Edits to a nanobody modelled against a bacterial DUF6876 domain

The nanobody covers a surface of a bacterial DUF6876 domain-containing protein formed by a helical stretch and a neighbouring strand that runs into a loop. The helical part mixes aromatic, small and charged side chains, while the strand and loop carry glutamine and glutamates. All structures and outcomes here are computed, and none has been checked by experiment.

Target sequence: MEQKEQLTPTQILNSLHGFIGSEQFYRIYPNVIITEGVKFLCDQANCFWLIDCIYSYQTIKKVAVETFQVIDLTVDLANHTGLIVVTDGNEVELMRQELEFTDFPLSQIRLYYTDSTVLLPREY

Starting nanobody sequence: QVQLQESGGGLVQPGGSLRLSCAASGTTVSKNLMGWYRQAPGKERELVASILSDGITNYAESVEGRFTISRDNVKNTLYLQMNSLKPEDTAMYYCRDITRGSWGQGTQVTVSS

Predicted starting complex, target first:
């Protein structure tokens, strides 16, 4: 097919369950690589910008010193607004960023960042 | 929808200064993660500076101390003040609304001796 049909939010979520590890890794920045599952998410949800955000956050000293980071994106789908919260592995908030507008198609997603790698929780 | 228009590039001697501007519409620069990227010939596009909605700024090591990102919320405009320019700063510079994934068209900066 010349034009790929977008997966629905439910189809995306169901597909994410299948990523329980990664054989292939993709380097986006020198200190940011992503797994197969994260690449799938970014392709389907058009959210490589989230990887760019995670990269930018690593210049914040209190974020950068944490060897394990949890990135939570929550979205108000009706209003197209969102919130990114970065915590350490003990639920201590390191930073947050409000999103004035996002068309991210899921109401929430959680990513981990550790060993220069962005992963889905099931791939950890 | 998001429109980003860069200006202020040009030819400058080493040690000189330039100020880039990025006029934005369809997005509010004070409420989004905004940044400046550059792409030198034969290289990949790289983040130069970013500014978070709360005003925290971030810089690439190669430009820290020399470049300053700022914004004018009334004019909805992003700026990059570039001082102590070096030949290796020669690149096309792009404004970006990082959160939206939106790019400007770029403005050329050339630093030549």
């Amino acid at each position: 097919m010349e034009q790929k049909e977008q997966l629905t939010p439910t189809q995306i979520l169901n597909s994410l369950h299948g990523f329980i590890g990664s054989e292939q890794f993709y380097r986006i920045y020198p200190n940011v690589i992503i797994t197969e599952g994260v690449k799938f998410l970014c392709d389907q949800a058009n959210c490589f910008w989230l990887i760019d955000c995670i990269y930018s956050y690593q210049t914040i000293k209190k974020v950068a010193v944490e060897t394990f980071q949890v990135i939570d994106l929550t979205v108000d789908l009706a209003n197209h607004t969102g919130l990114i919260v970065v915590t350490d592995g003990n639920e201590v908030e390191l930073m947050r960023q409000e999103l004035e507008f996002t068309d991210f198609p899921l109401s929430q997603i959680r990513l981990y960042y550790t060993d220069s790698t962005v992963l889905l929780p099931r791939e950890y | 929808q998001v429109q980003l228009q860069e200006s202020g590039g040009g030819l400058v001697q080493p040690g000189g200064s330039l100020r880039l501007s990025c006029a934005a519409s369809g997005t509010t620069v004070s409420k989004n993660l905004m940044g400046w990227y550059r792409q030198a010939p034969g290289k990949e596009r790289e983040l130069v500076a970013s500014i978070l909605s709360d005003g925290i700024t971030n810089y690439a090591e190669s430009v820290e101390g020399r470049f300053t990102i700022s914004r004018d919320n009334v004019k909805n405009t992003l700026y990059l003040q570039m001082n102590s320019l070096k030949p290796e700063d020669t690149a096309m510079y792009y404004c970006r609304d990082i959160t939206r994934g939106s790019w400007g068209q770029g403005t050329q900066v050339t630093v030549s001796s």

Residues are numbered sequentially along each chain, not by an antibody scheme. At the start, the nanobody's CDR1 meets target Glu100 and Cys53, CDR2 meets target Tyr57 and Thr59, and CDR3 reaches target Asp52, Gln97, Leu99 and Phe101. Framework Leu47 rests against target Tyr55. Every edit is to the nanobody, and each mutant is compared with its parent, the best design up to that point.

Lys31Asn/Asn32His, in CDR1, is predicted to bind worse. In the parent, Lys31 lies against target Glu100 and Asn32 hydrogen-bonds to it. Both new residues touch and hydrogen-bond to that glutamate, His32 through the target backbone, so the contacts do not explain the loss.

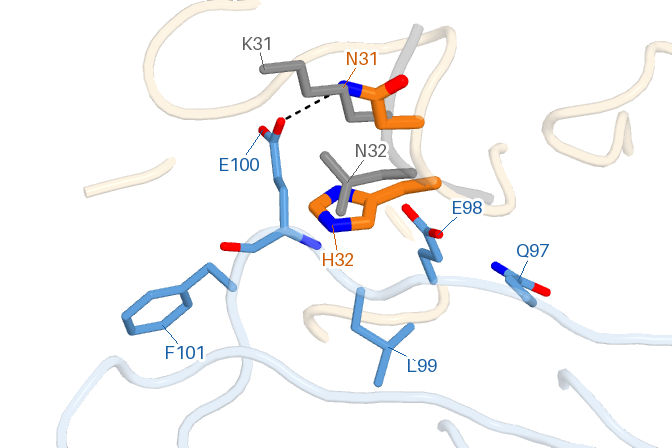
Lys31Asn/Asn32His near target Gln97 to Phe101, with old side chains in gray, new ones in orange and target residues in blue. Throughout, dashed lines are the polar contacts of just the one model drawn; only those that persist from model to model count as bonds in the text.

Lys31Asn/Ser53Tyr leaves the modelled interface about the same, and the parent stays. Asn31 replaces the lysine's packing against target Glu100 with a hydrogen bond. In CDR2, Ser53 only grazes target Gln97, whereas Tyr53 lies against it and hydrogen-bonds to the backbone of target Arg96. The edits may each be neutral or may offset one another.

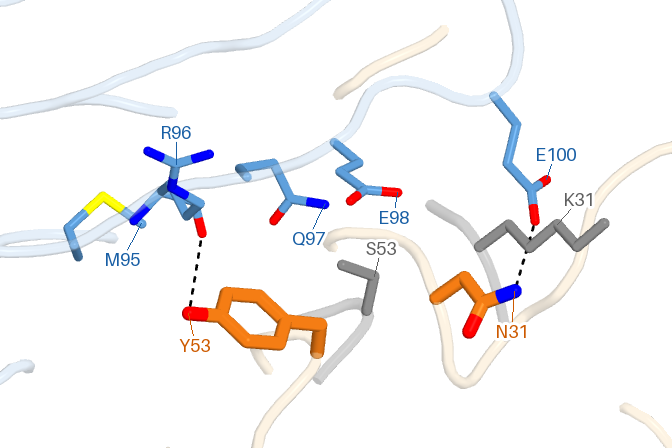
Lys31Asn/Ser53Tyr with target Arg96, Gln97, Glu98 and Glu100.

Leu33Ser is far less likely to bind, by the model. Leu33 in CDR1 covers target Cys53 on the helix, and with serine there the nanobody cannot be placed reliably. Serine is probably too short to fill this space.

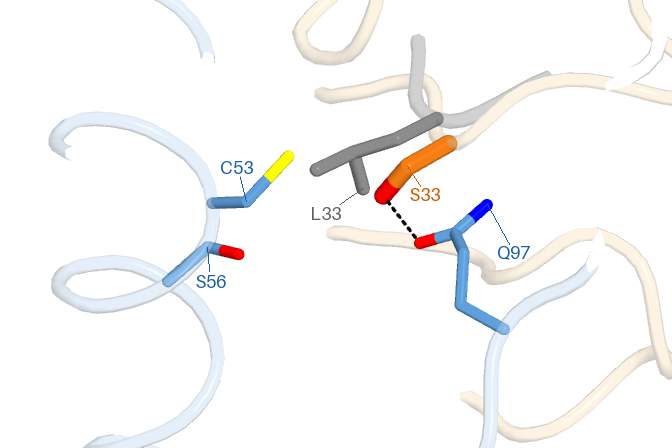
Leu33Ser with target Cys53, Ser56 and Gln97.

Arg100Trp brings a large predicted loss. Arg100 in CDR3 lies against target Phe101. Although tryptophan could in principle stack on that ring, no dependable binding mode emerges, perhaps because the rigid indole cannot adjust as a flexible arginine can.

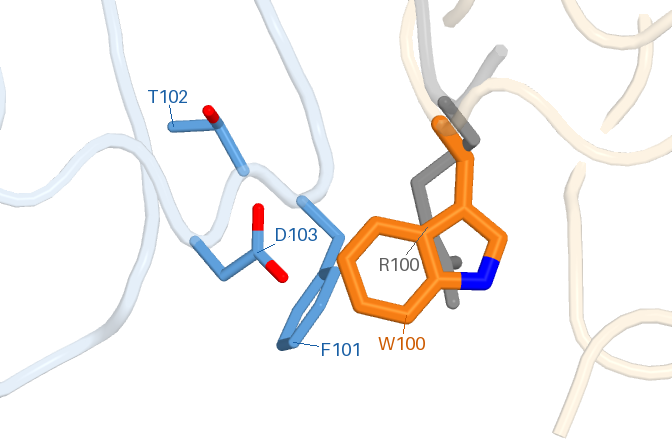
Arg100Trp beside target Phe101, Thr102 and Asp103.

With Ser53Ile, the modelled interface deteriorates. Isoleucine turns serine's glancing contact with target Gln97 into real packing, but to no benefit. A purely hydrocarbon side chain may be a poor match for this polar stretch of strand.

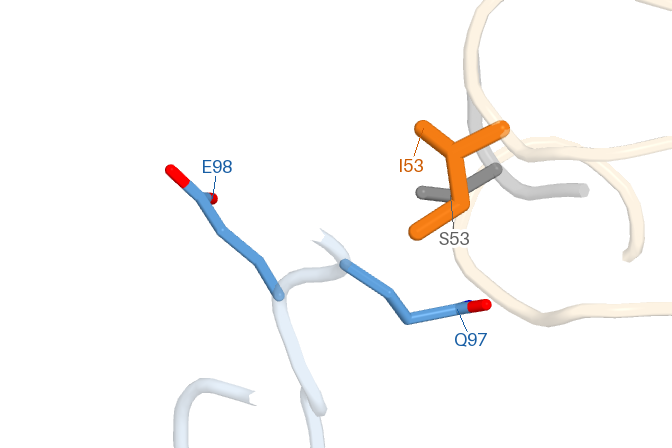
Ser53Ile beside target Gln97 and Glu98.

Leu33His/Ile98Thr is predicted to bind better and becomes the parent. His33 keeps the leucine's contact with target Cys53, extends to target Tyr57 and Gln97, and hydrogen-bonds to target Ser56. In CDR3, Thr98 touches target Cys53 as well as the Asp52 that isoleucine met. Elsewhere, nanobody Leu47 gains a backbone hydrogen bond to target Tyr55, and nanobody Thr99 reaches target Trp49. Side chains that can both pack and hydrogen-bond plausibly suit this partly polar site, though neither edit can be credited alone.

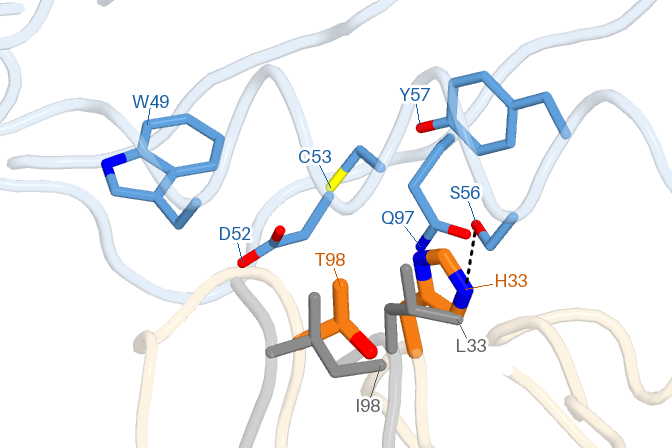
Leu33His/Ile98Thr among target Trp49, Asp52, Cys53, Ser56, Tyr57 and Gln97.

Tyr59Phe makes no appreciable difference to predicted binding and is not kept. Either ring at this CDR2 position only brushes target Thr59, so the hydroxyl appears to contribute little.

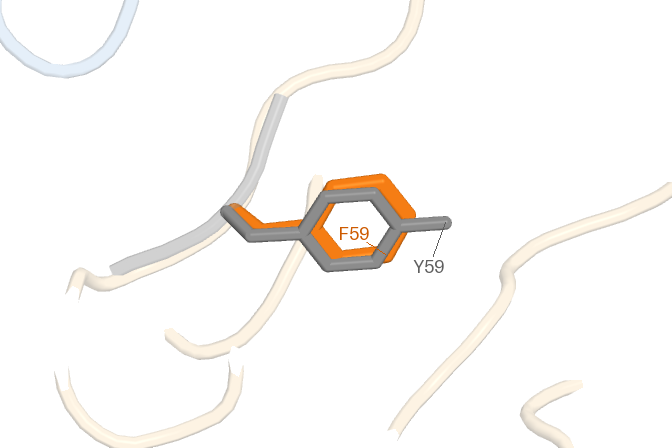
Tyr59Phe, with no target residue close enough to be drawn.

His33Ser/Thr99Ser causes the modelled interface to deteriorate sharply. The edits shorten the histidine that spans target Cys53, Ser56, Tyr57 and Gln97 and the threonine that touches target Trp49 and Leu99, and the complex can no longer be modelled with confidence. Serine at position 33 was damaging by itself earlier, so it may be sufficient here.

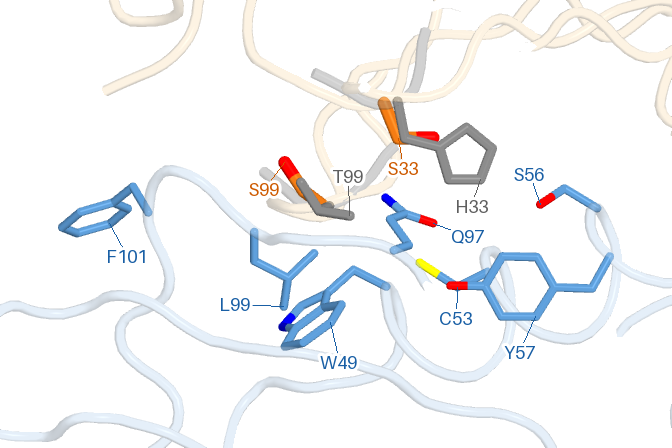
His33Ser/Thr99Ser with target Trp49, Cys53, Ser56, Tyr57, Gln97 and Leu99.

Ser53Leu is predicted to bind far worse. Serine sits at the margin of target Gln97 and Glu98, and leucine leaves the nanobody without a reliable placement. Size alone is an unlikely cause, since tyrosine was tolerated alongside Lys31Asn. As with isoleucine, an aliphatic group seems ill suited here.

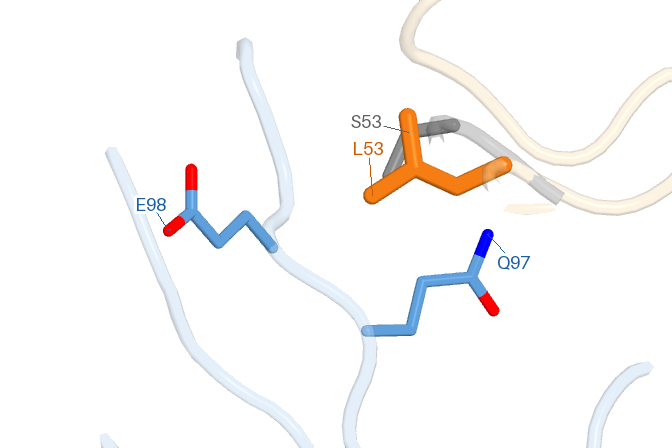
Ser53Leu beside target Gln97 and Glu98.

Thr99Val/Gly101Arg, in CDR3, gives a predicted gain and is carried forward. Val99 keeps the contact with target Trp49 but gives up the one with target Leu99. Where Gly101 hardly reached Trp49, Arg101 lies against target Phe48 and Trp49 and forms a salt bridge with target Asp52. Arginine is a natural fit for aromatic rings next to an acid, although the edits are not tested separately. Framework Glu64 also gains a salt bridge to target Lys61, while nanobody Arg100 leaves target Phe101.

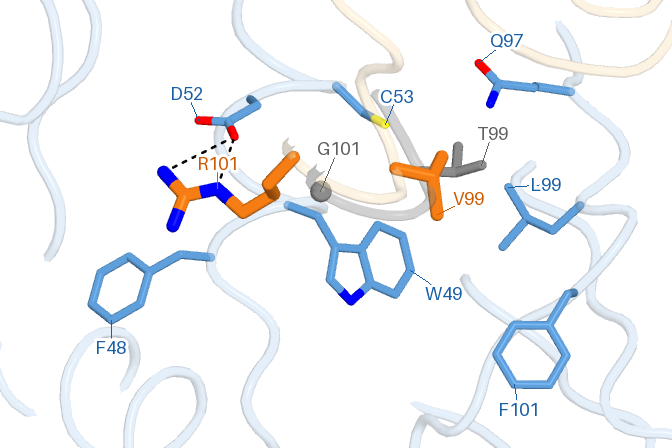
Thr99Val/Gly101Arg with target Phe48, Trp49, Asp52, Leu99 and Phe101.

Asn32His makes binding less likely, by the model. Histidine hydrogen-bonds to target Glu100 as asparagine does, and nanobody Arg96 adds a hydrogen bond to target Tyr29. The contacts offer no reason for the decline, but it suggests that His32 also contributed to the loss with Lys31Asn/Asn32His.

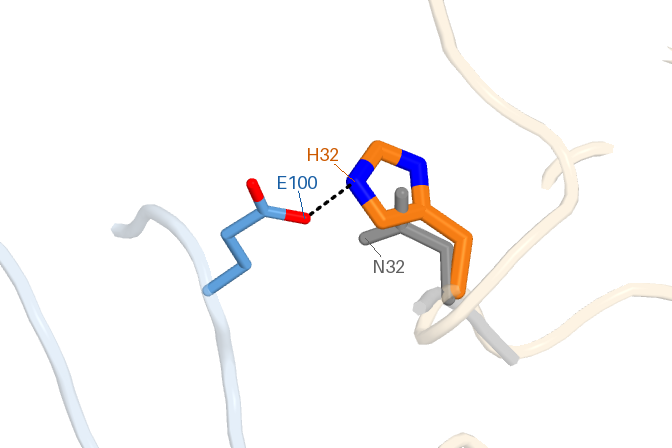
Asn32His beside target Glu100.

For His33Asn/Thr98Ile, the result is a predicted loss. Asn33 retains a hydrogen bond to target Gln97 but lacks the histidine's packing and its bond to target Ser56, and Ile98 meets target Trp49 instead of Asp52 and Cys53. The nanobody shifts, gaining hydrogen bonds from its Tyr37 to target Asp52 and from its Ser50 to target Ser56. It loses those from its Leu47 to target Tyr55 and from its Ser53 to the backbone of target Glu98. His33 and Thr98 together appear to help set how the nanobody sits.

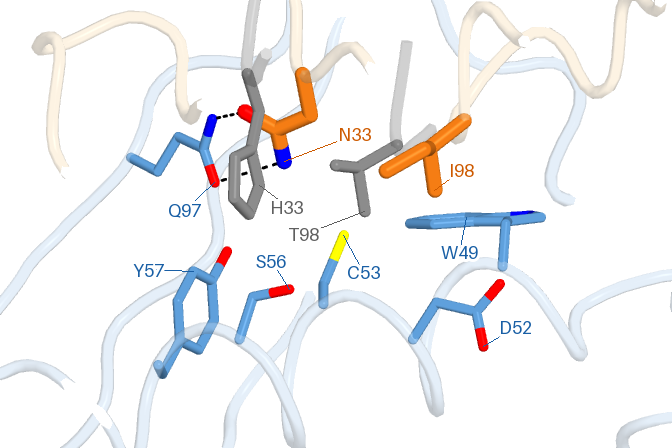
His33Asn/Thr98Ile among target Trp49, Asp52, Cys53, Ser56 and Gln97.

Arg101Tyr is predicted to bind much worse. Tyrosine still lies against target Phe48 and Trp49, hydrogen-bonds to their backbone and reaches target Asn46, and nanobody Arg100 returns to target Phe101. The salt bridge to target Asp52 is gone, however. This single edit suggests that the charge at position 101 matters more than added neutral contacts.

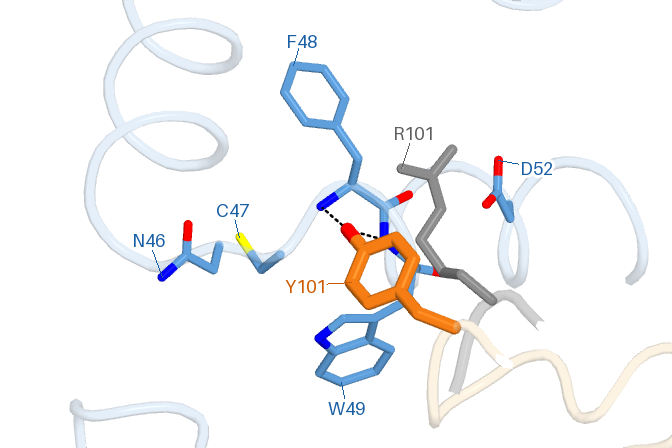
Arg101Tyr with target Asn46, Phe48, Trp49 and Asp52.

With Lys31Leu/Ser53Phe, binding becomes far less likely in the model, which finds no convincing arrangement for the complex. The edits remove a positive charge beside target Glu100 and the serine that hydrogen-bonds to the backbone of target Glu98. Both put hydrophobic groups by an acidic stretch, and either could be responsible.

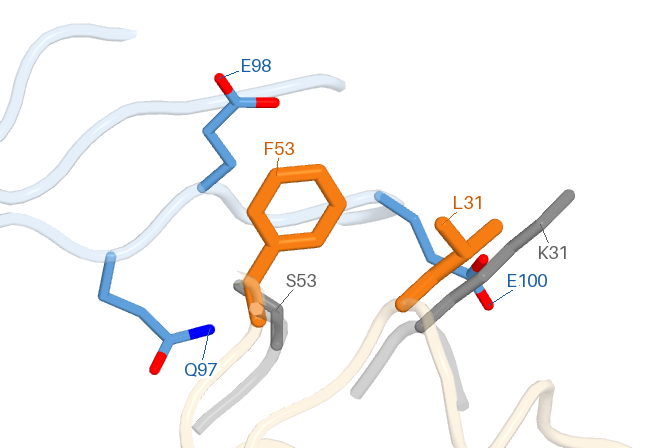
Lys31Leu/Ser53Phe with target Gln97, Glu98 and Glu100.

His33Val/Arg101Ile produces a large predicted loss, with no trustworthy placement. Valine cannot reproduce the histidine's hydrogen bonds to target Ser56 and Gln97, and isoleucine cannot form the arginine's salt bridge to target Asp52. Two likely anchors go at once, so their shares are unknown.

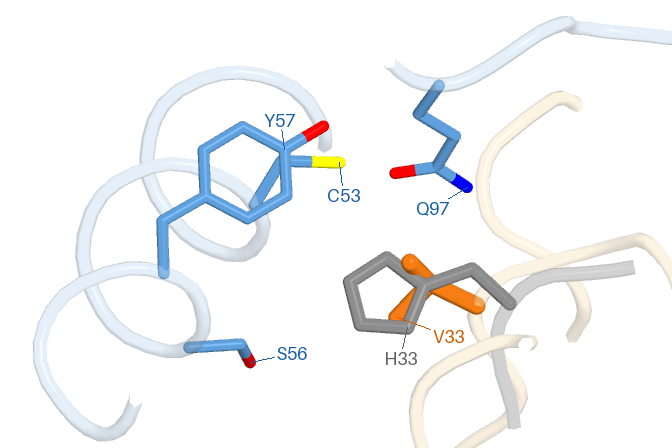
His33Val with target Cys53, Ser56, Tyr57 and Gln97.

His33Ile/Asn58Arg makes the modelled interface deteriorate severely, leaving the binding mode unresolved. Isoleucine removes the histidine's hydrogen bonding, and in CDR2 a long, charged arginine replaces the asparagine that fits against target Thr59 and Ile60. Either change could disrupt the fit along the helix.

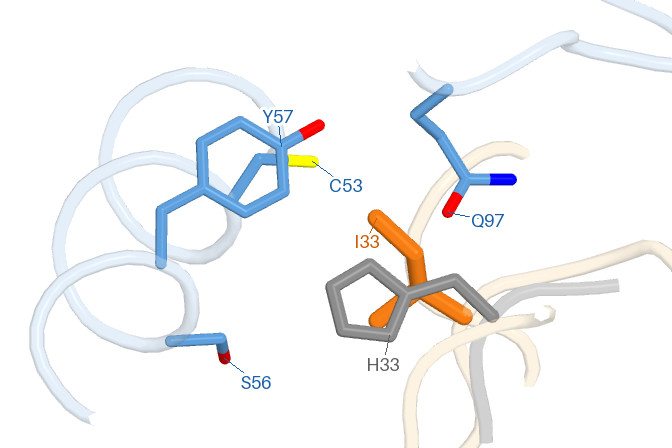
His33Ile with target Cys53, Ser56, Tyr57 and Gln97.

Arg96Lys improves the modelled interface greatly and becomes the new parent. Lysine at this CDR3 position keeps arginine's salt bridge to target Asp52, and the contact changes occur elsewhere. Nanobody Leu52 and Ser53 now lie against target Gln97, and Ser53 adds a backbone hydrogen bond to it, while nanobody Asn32 loses its bond to target Glu100. The smaller charged group may let CDR2 settle closer to the strand.

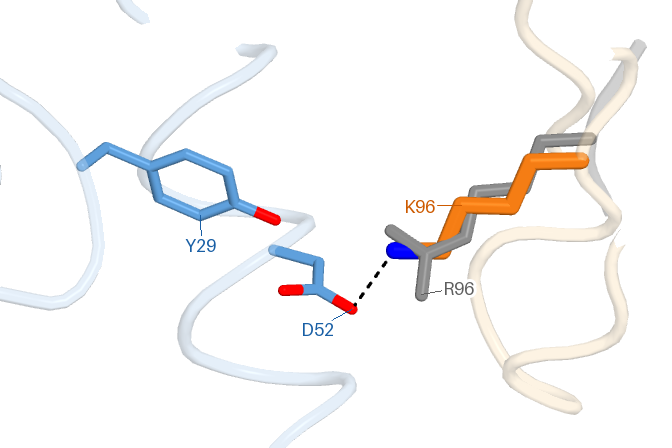
Arg96Lys with target Tyr29 and Asp52.

Asp54Glu/Asn58Gln, which lengthens two CDR2 side chains, is predicted to bind far worse. Gln58 touches target Thr59 and Ile60 just as asparagine did. Asp54 only skims target Arg96, but Glu54 reaches target Gln97 and Glu98, hydrogen-bonding to the latter's backbone while bringing two negative charges close together. Nanobody Leu52 and Ser53 lose their hold on Gln97. Repulsion is a plausible cause, though Gln58 cannot be excluded.

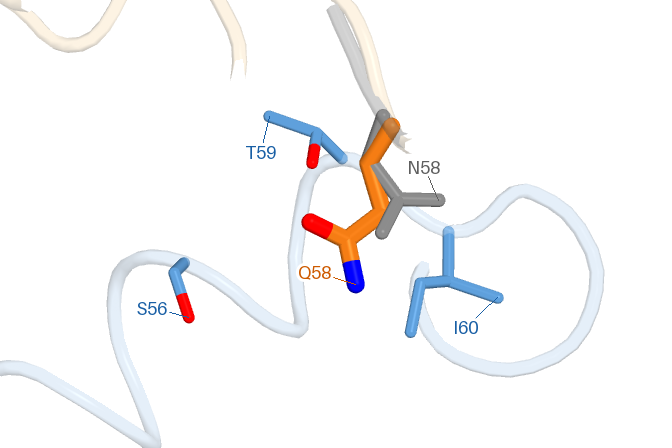
Asn58Gln with target Ser56, Thr59 and Ile60.

His33Ser/Asn58Met is much less likely to bind, by the model, and yields no credible complex. Serine lacks the ring that spans target Cys53, Ser56 and Gln97, and methionine replaces the asparagine against target Thr59 and Ile60. Every mutant with Ser33 fares this way, so little can be concluded about methionine.

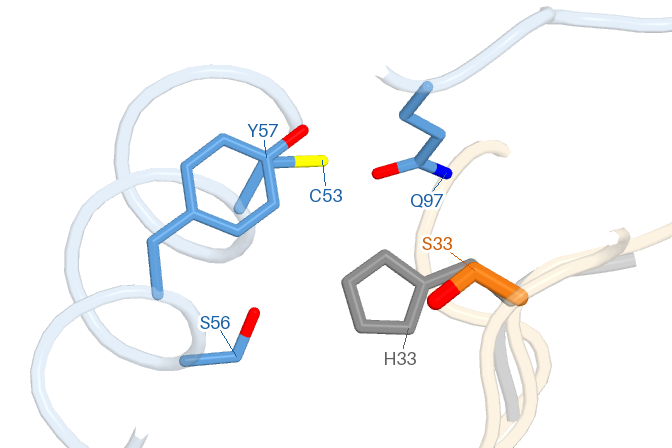
His33Ser with target Cys53, Ser56, Tyr57 and Gln97.

The best design overall is the Arg96Lys mutant, which carries Leu33His/Arg96Lys/Ile98Thr/Thr99Val/Gly101Arg relative to the start. It is predicted to bind far better than the starting nanobody, and its interface is modelled with confidence.

Final nanobody sequence: QVQLQESGGGLVQPGGSLRLSCAASGTTVSKNHMGWYRQAPGKERELVASILSDGITNYAESVEGRFTISRDNVKNTLYLQMNSLKPEDTAMYYCKDTVRRSWGQGTQVTVSS

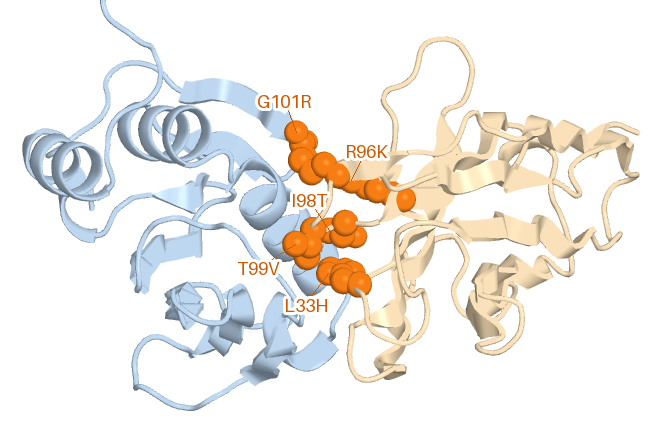
The final complex, with the target in pale blue, the nanobody in pale orange and side chains that differ from the start as orange spheres.

On this target, the predictions favor positive charges directed at target Asp52: a lysine at nanobody position 96, and an arginine at 101 that also covers target Phe48 and Trp49. They favor histidine at nanobody position 33, filling the space by target Cys53 and hydrogen-bonding to Ser56 and Gln97. The compact nanobody residues Thr98 and Val99 complete this patch, although each arrives with another edit. Around it, nanobody Leu52 and Ser53 hold the target strand, Lys31 meets target Glu100, and Asn58 lies against target Thr59 and Ile60. From the framework, Tyr37 and Leu47 meet target Tyr55, and Glu64 pairs with target Lys61.

In the nanobody, the predictions argue against serine at position 33, histidine at 32, leucine or isoleucine at 53, tryptophan at 100 and loss of the charge at 101. Less certainly, because these edits come in pairs, they also disfavor other replacements for His33, longer side chains at 58 and an acid that reaches toward target Glu98.